The target is an immunoglobulin C1-set domain-containing protein from Cyprinoidei, possibly a single domain of it.

Target sequence: MARVKPRVKVMNPFCNETGVVQMTCLATGFYPRHINLTLFQDDQPVIEERITGGELLPNADGTYQMRKSVELTVKEKGTPTHLLTKQ

Starting minibinder: GKVEVEMRLVEESGDYRLFEAEVESDDDLYAALNFFLYPGSKSATFFFAYDPDVEDLSRLSRLLRKVREAFRDYPVEEAFRRAKELIKEFFQ

Structure prediction before any mutation:
């Protein structure tokens, strides 16, 4: 089977006023079965203890998928998250 | 090889904006950018799907910091332009 690049999608993004963020990233339809799917909050890697998933799973068409889910709290230095409003 | 980057706004709500960047090269990389907005955004969550041979996380962290700062400091159209150039340079 020829090389096929992944499609990457963020699924079910959720963010509340206290800065809790939940989401799932799906990389799918790729071949061969090797991929890195890396998560960052701002410019820092998310520690593996906060990540669920990461299993490589086959699709019916012979390509592969991987999904990772995360729950994070977004902060600005000592500022409540509902005050992280200016750009 | 040549690197081309396409970037677009995928989804927008009162709490976040979701951007997607697609990199075309010999090694495919996909980036999904989440900007957490309430109101305004200073934070981002990134997902990168990339070839296992791509370099260390420190270099990637520095790229993502600059991308986040572009969206913090500039209007969306200018931030897109700046982010695309940063990503292209990363894969050179």
């Amino acid at each position: 089977m020829a090389r096929v690049k992944p499609r990457v999608k963020v699924m079910n993004p959720f963010c509340n006023e206290t800065g809790v963020v939940q989401m799932t990233c799906l990389a799918t339809g790729f071949y061969p079965r090797h991929i890195n799917l890396t998560l960052f909050q701002d410019d820092q890697p998310v520690i593996e203890e906060r990540i669920t998933g990461g299993e490589l799973l086959p699709n019916a068409d012979g390509t592969y998928q991987m999904r990772k889910s995360v729950e994070l709290t977004v902060k600005e230095k000592g500022t409540p998250t509902h005050l992280l409003t200016k750009q | 090889g040549k690197v081309e980057v396409e970037m677009r706004l995928v989804e927008e709500s009162g709490d976040y904006r979701l951007f997607e960047a697609e990199v075309e090269s010999d090694d495919d990389l996909y980036a999904a950018l989440n900007f957490f907005l309430y109101p305004g955004s200073k934070s981002a969550t990134f997902f990168f799907a990339y070839d296992p041979d791509v370099e260390d996380l420190s270099r990637l962290s520095r790229l993502l910091r600059k991308v986040r700062e572009a969206f913090r400091d500039y209007p969306v159209e200018e931030a897109f332009r700046r982010a695309k150039e940063l990503i292209k340079e990363f894969f050179q």

All structures here were predicted, and every verdict on binding was computed from their interfaces rather than measured.

## Positions 30 and 41

The first variant changed the binder's tyrosine 30 to tryptophan and serine 41 to isoleucine, and it ranked far lower than the starting design. On the third strand, Tyr30 had rested against the target's Lys5 and Pro6 and hydrogen-bonded to the Pro6 backbone. Tryptophan kept the packing but lost the bond, and the binder shifted. Loop position 41 had no consistent contact either way. Neither replacement could be blamed alone, and the starting design remained the current lead.

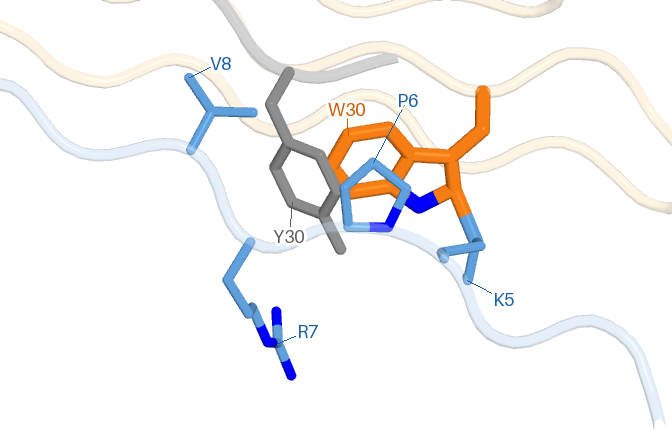
Tyrosine 30 (gray) to tryptophan (orange) near the target's Lys5, Pro6, Arg7 and Val8 (blue), with the old binder overlaid on the new pose. Only one of the repeated predictions is pictured each time, with dashes for its possible hydrogen bonds; the text goes by what most predictions agree on, which may be fewer bonds.

## Position 50

Replacing tyrosine 50 with aspartate, on the fourth strand, left predicted binding about the same. Tyr50 had paired its backbone with the target's Asn36 and hydrogen-bonded to Thr38. Aspartate instead formed a salt bridge with target Arg3 as the binder repositioned. Gains and losses may have cancelled, and the replacement was not kept.

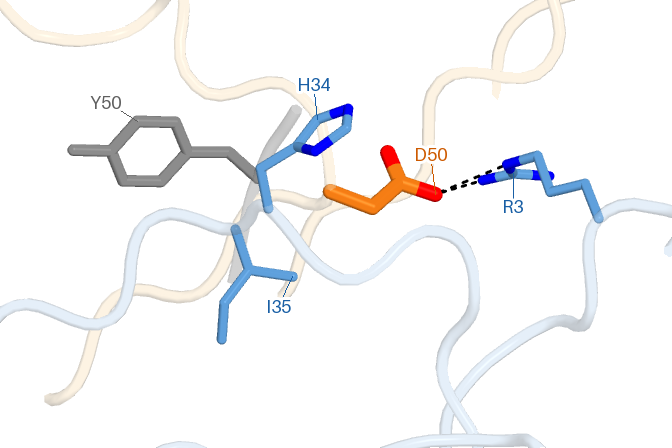
Tyrosine 50 to aspartate near target Arg3, His34 and Ile35, with the old binder overlaid on the new pose.

## Positions 48 and 53

With phenylalanine 48 changed to valine and aspartate 53 to glycine, the design came out ahead in the prediction. Valine, whose branched side chain suits a strand, preserved the backbone bond to the target's Thr38 and added contact with Phe40. In the nearby loop, Gly53 grazed target Asn36, where aspartate had made no lasting contact. Either could have helped, and both entered the current lead.

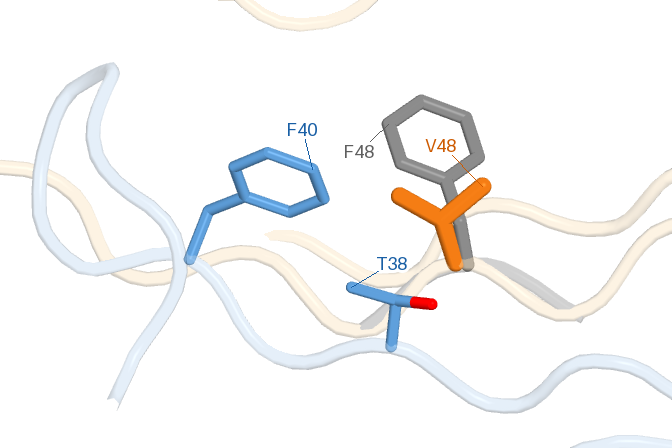
Phenylalanine 48 to valine beside target Thr38 and Phe40.

## Position 51

Changing aspartate 51 to phenylalanine gave a variant predicted to bind more tightly. This fourth-strand aspartate had formed a salt bridge with the target's Arg3. In an adjusted pose, the ring nestled among target Arg3, Val4, Lys5, Pro6, Phe30, Tyr31, Pro32, His34 and Ile35. Burying a large nonpolar group there was probably worth more than the charge pair. This became the current lead.

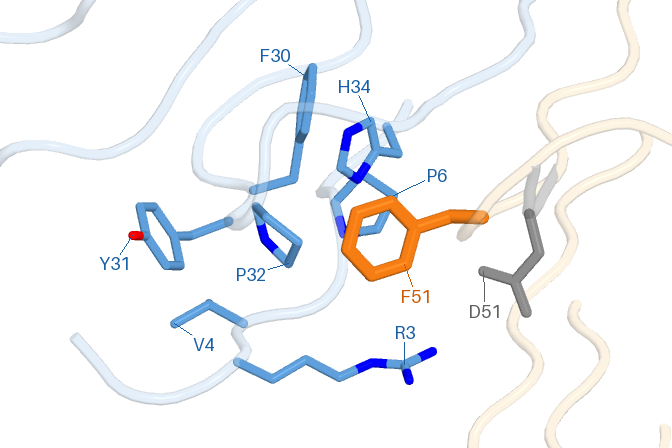
Aspartate 51 to phenylalanine among target Arg3, Val4, Pro6, Phe30, Tyr31, Pro32 and His34.

## Position 40

A loop replacement, glycine 40 to arginine, underperformed in silico and was dropped. Neither residue reliably touched the target, so direct contacts did not explain the result. The binder's nearby Ser43 lost its hydrogen bonds to target Gln41 and Asp42, hinting that the loop relied on glycine's flexibility.

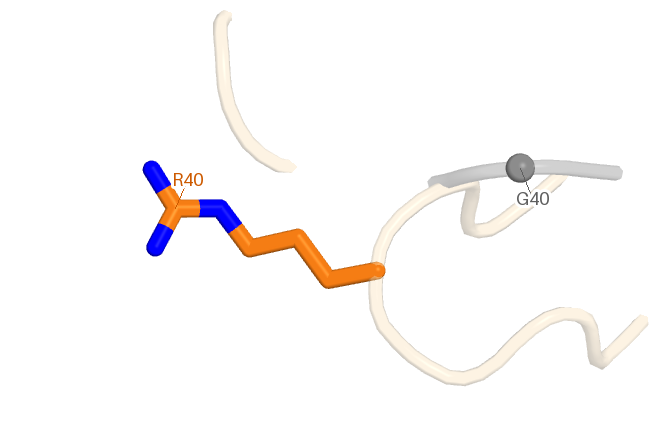
Glycine 40 to arginine, with the old binder overlaid on the new pose and no target residue close enough to draw.

## Positions 36 and 44

Phenylalanine 36 to glutamine, together with alanine 44 to valine, made the design much less likely to bind, by the model. From the third strand, Phe36 had covered the target's Val10, Pro13 and Met23, a nonpolar patch that polar glutamine only skimmed. On the fourth strand, Val44 lost the backbone hydrogen bonds that alanine had made to target Gln41 and Asp42. Either loss could have been costly, and neither replacement was kept.

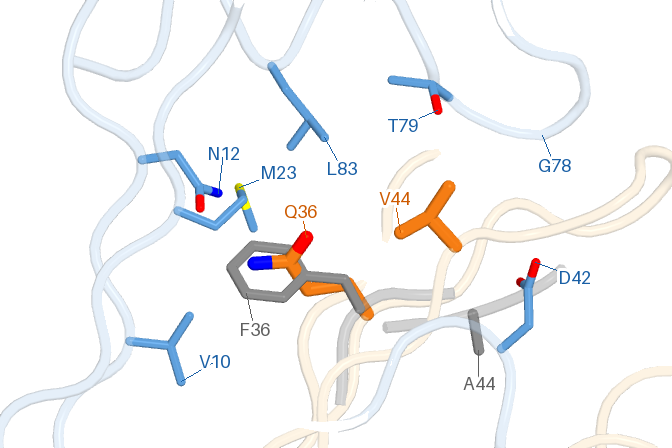
Alanine 44 to valine and phenylalanine 36 to glutamine, with target Val10, Asn12, Met23, Asp42, Gly78, Thr79 and Leu83.

## Position 36

Phenylalanine 36 to tyrosine ranked lower than the current lead. The ring still met the target's Val10, Pro13 and Met23, although the binder's Tyr16 lost touch with Pro13. Like glutamine, tyrosine brought a polar group to a greasy surface, which may have been the cost. Phenylalanine stayed.

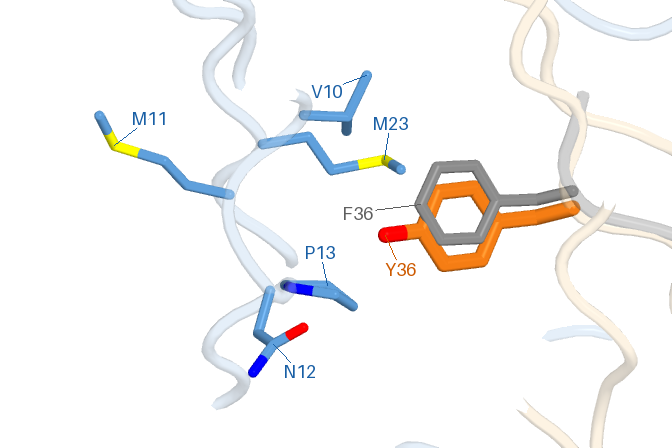
Phenylalanine 36 to tyrosine beside target Val10, Met11, Asn12, Pro13 and Met23.

## Positions 16 and 57

The next variant changed tyrosine 16 to lysine and leucine 57 to asparagine, and was predicted to bind more weakly. On the second strand, Tyr16 had lain against the target's Pro13 and Leu83. With the binder displaced, lysine reached target Phe14 and the Cys15 backbone instead. In the helix, Asn57 retained leucine's contact with target Pro45 but not Thr38. Both replacements gave up nonpolar surface, a plausible cause, and both were discarded.

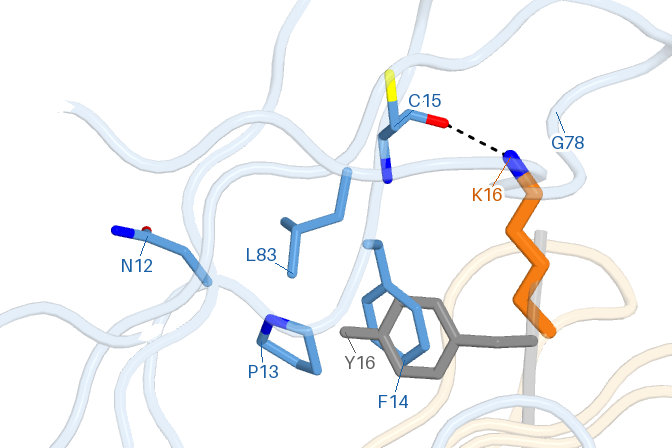
Tyrosine 16 to lysine near target Asn12, Pro13, Phe14, Cys15, Gly78 and Leu83.

## Positions 13 and 24

Serine 13 to asparagine and glutamate 24 to serine together came out behind in the prediction. Position 13, on the first strand, stayed clear of the target. On the second strand, Glu24 had formed a salt bridge with target Lys5 that short, uncharged serine could not make, and the binder's Tyr30 also lost Lys5 and Pro6. That made position 24 the likelier cause, though it was not tested alone. The current lead stood.

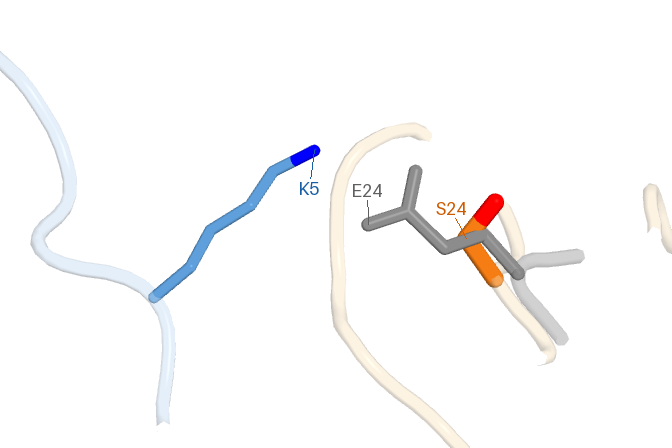
Glutamate 24 to serine beside target Lys5.

## Position 46

Turning phenylalanine 46 into tyrosine gave a variant that ranked far lower. This fourth-strand residue kept its backbone pairing and packing with the target's Phe40, and traded contact with Asp42 for a hydrogen bond to Asp43. However, the binder's Ser43 and Ala44 lost bonds to target Gln41. Accommodating a hydroxyl at the ring's tip may have disturbed this end of the strand, and the replacement was set aside.

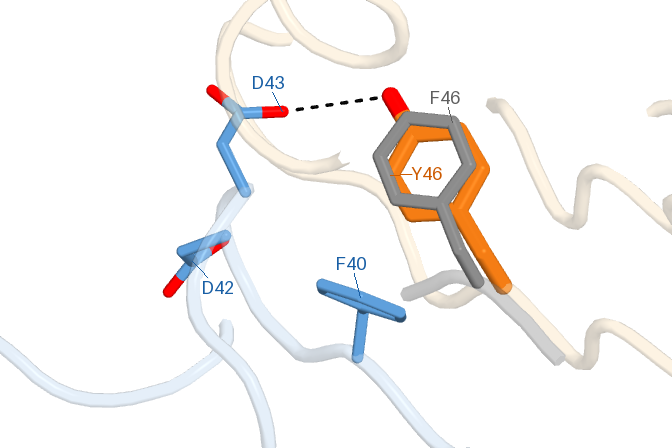
Phenylalanine 46 to tyrosine beside target Phe40, Asp42 and Asp43.

## Position 28

The model judged the design less likely to bind when aspartate 28, on the third strand, became proline. Both residues touched the target's Arg3 and hydrogen-bonded to it through the backbone, so local contacts offered little explanation. Proline's rigidity, or the loss of a negative charge near arginine, might have mattered. Aspartate was retained.

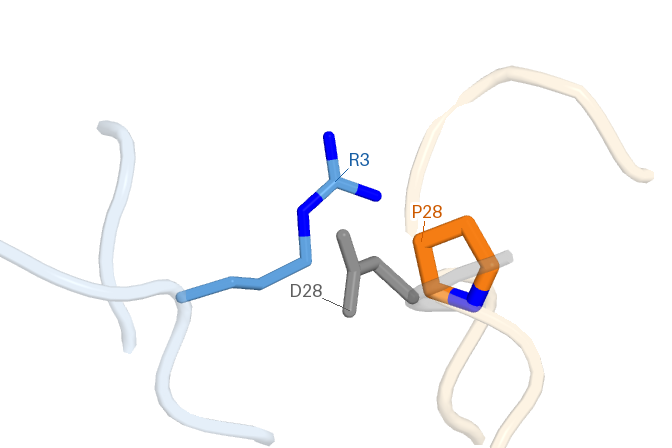
Aspartate 28 to proline beside target Arg3.

## Position 16

Tyrosine 16 to methionine underperformed the current lead in silico. The ring's contacts with the target's Pro13 and Leu83 gave way to a faint brush with Pro80 and His82. Methionine is nonpolar, so the result suggested that shape mattered too, with a flat ring suiting proline better than a flexible chain. It was not carried forward.

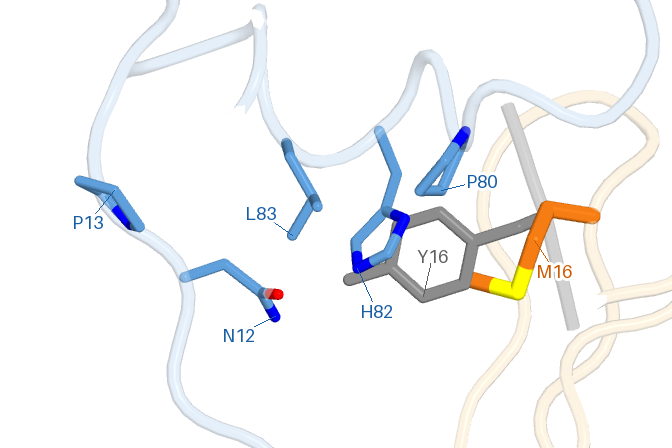
Tyrosine 16 to methionine near target Asn12, Pro13, Pro80, His82 and Leu83.

## Positions 48 and 51

Predicted binding became far weaker with valine 48 changed to asparagine and phenylalanine 51 to serine. Asn48 lost the backbone bond to the target's Thr38 and the contact with Phe40. Ser51 left the pocket around target Pro6, Phe30 and Ile35 altogether, and the binder moved. Small polar residues seemed poor substitutes on this strand, though their shares of the loss could not be separated. Both were rejected.

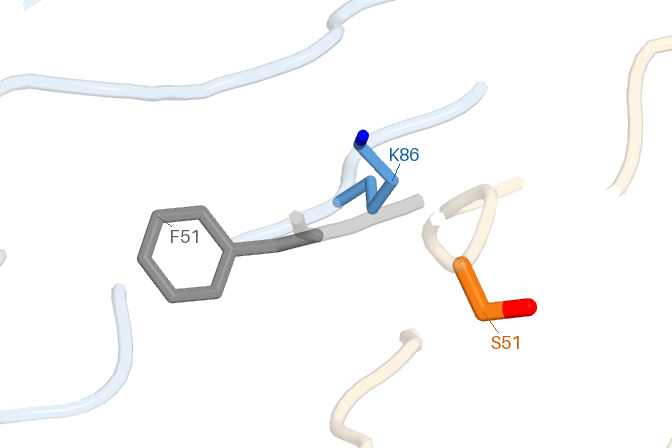
Phenylalanine 51 to serine with target Lys86, the old binder overlaid on the new pose.

## Position 16 again

Tyrosine 16 to serine ranked lower. Serine touched the target's Phe14 but neither Pro13 nor Leu83. Lysine, methionine and serine had now all lost those contacts, supporting the idea that this spot favored a broad ring. Tyrosine stayed in the current lead.

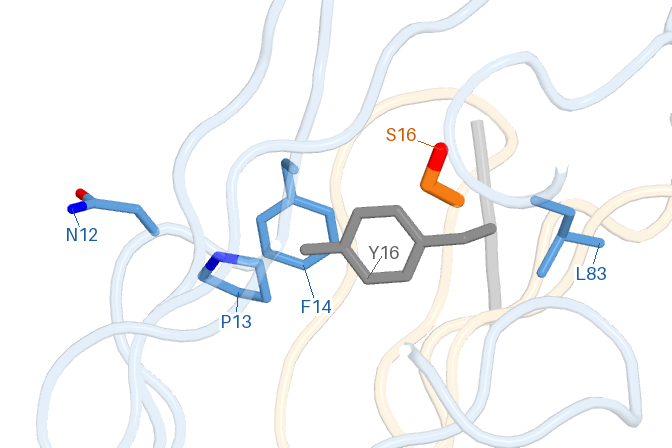
Tyrosine 16 to serine near target Asn12, Pro13, Phe14 and Leu83.

## Position 50 again

With tyrosine 50 replaced by isoleucine, the design was more likely to bind, by the model. Both residues paired through the backbone with the target's Asn36, and the binder's Gly53 actually lost backbone bonds to target His34 and Asn36, so contacts did not explain the gain. Tyrosine had already appeared dispensable in the aspartate variant, and isoleucine's preference for strands may have steadied the pairing. This became the current lead.

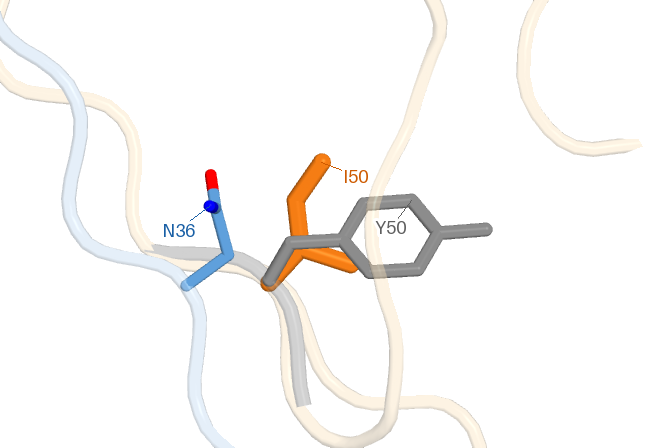
Tyrosine 50 to isoleucine beside target Asn36.

## Position 51 again

Phenylalanine 51 to methionine came out behind in the prediction. Methionine still reached the target's Pro6, Phe30 and Ile35, but not the rest of the pocket, including Tyr31, Pro32 and His34. The slimmer chain apparently filled the site less well than a ring, so phenylalanine was kept.

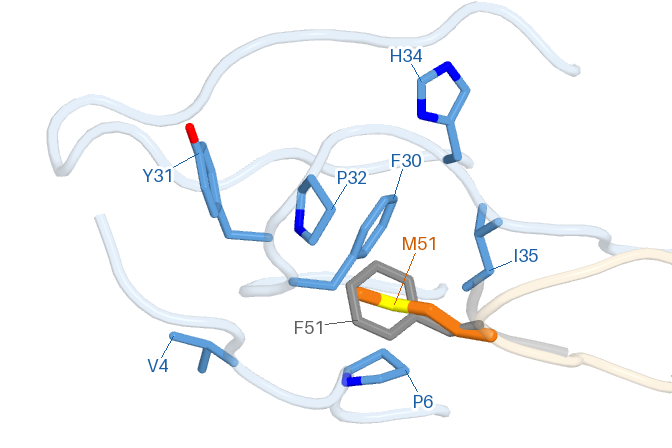
Phenylalanine 51 to methionine among target Val4, Pro6, Phe30, Tyr31, Pro32, His34 and Ile35.

## Positions 15 and 43

Two loop replacements, aspartate 15 to methionine and serine 43 to glutamine, ranked about level with the current lead. Position 15 switched from the target's His82 to Cys15. The longer Gln43 kept a hydrogen bond to target Asp42, lost the one to Gln41, and reached Val74 and Lys75. The added contacts brought no clear net benefit, and neither replacement was adopted.

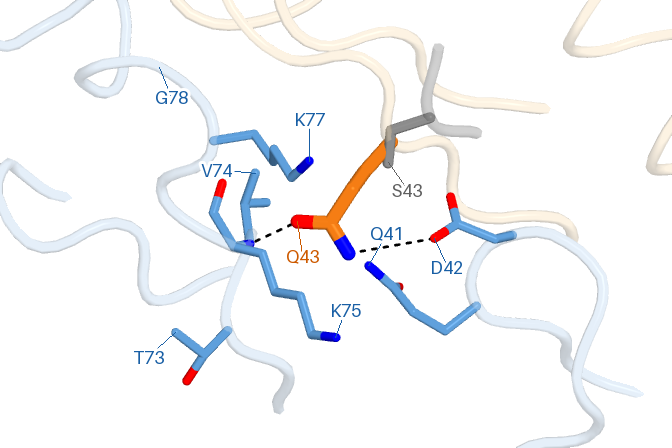
Serine 43 to glutamine near target Gln41, Asp42, Thr73, Val74, Lys75, Lys77 and Gly78.

## Position 46 again

Phenylalanine 46 to serine made little difference to predicted binding. In the current lead, Phe46 held the target's Phe40 only through backbone pairing, which serine preserved. The ring therefore seemed dispensable, and tyrosine's earlier penalty may have reflected its longer reach rather than polarity alone. The current lead was unchanged.

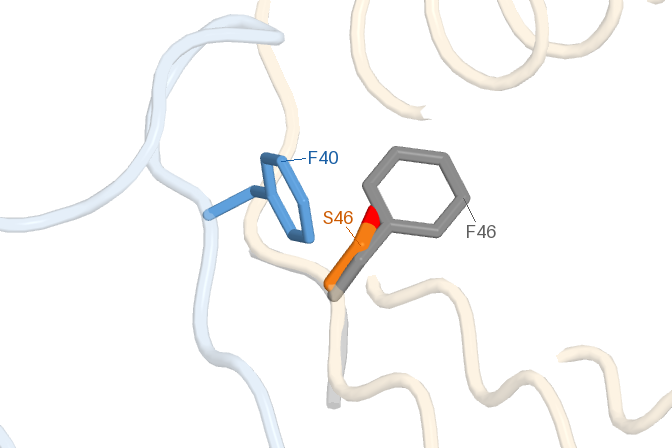
Phenylalanine 46 to serine beside target Phe40.

## What the predictions favor

The best design carried phenylalanine 48 to valine, tyrosine 50 to isoleucine, aspartate 51 to phenylalanine and aspartate 53 to glycine. It ranked far higher than the starting design, with a confidently predicted interface.

Final sequence: GKVEVEMRLVEESGDYRLFEAEVESDDDLYAALNFFLYPGSKSATFFVAIFPGVEDLSRLSRLLRKVREAFRDYPVEEAFRRAKELIKEFFQ

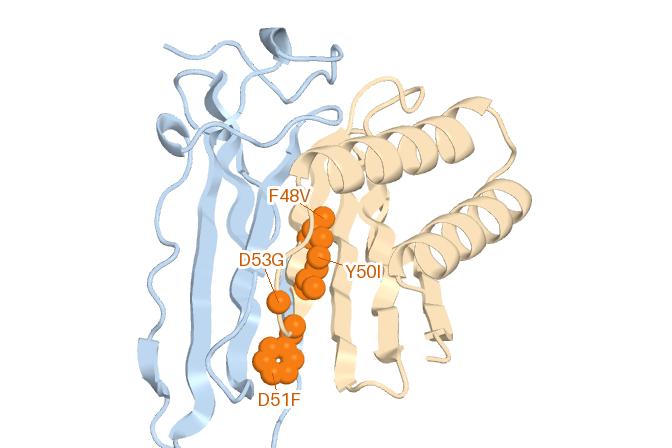
The whole final complex, with the target pale blue, the binder pale orange and side chains that differ from the start as orange spheres.

The predictions favor a binder that lays a strand alongside the target's, with positions 44, 46, 48 and 50 pairing through the backbone with target Asp42, Phe40, Thr38 and Asn36. Branched nonpolar residues suit 48 and 50, while 46 tolerates phenylalanine or serine.

They also favor aromatic rings on the target's nonpolar patches: Phe51 in the pocket around Pro6, Phe30 and Ile35, Phe36 over Val10, Pro13 and Met23, and Tyr16 against Pro13. The binder's Phe47, never varied, covers target Val10, Met23, Cys25 and Leu39. Around this core, the binder's Glu24 and Tyr30 meet target Lys5, while its helix sets Leu60 and Leu64 against target Phe40 and Arg68 against target Asp43.

In the model, the things to avoid are tyrosine at binder positions 36 or 46, loss of the rings at 16 or 51, proline at 28 and arginine in place of Gly40. Extra hydrogen bonds or salt bridges did not reliably improve predicted binding, whereas the best design combined intact strand pairing with a well-filled nonpolar pocket.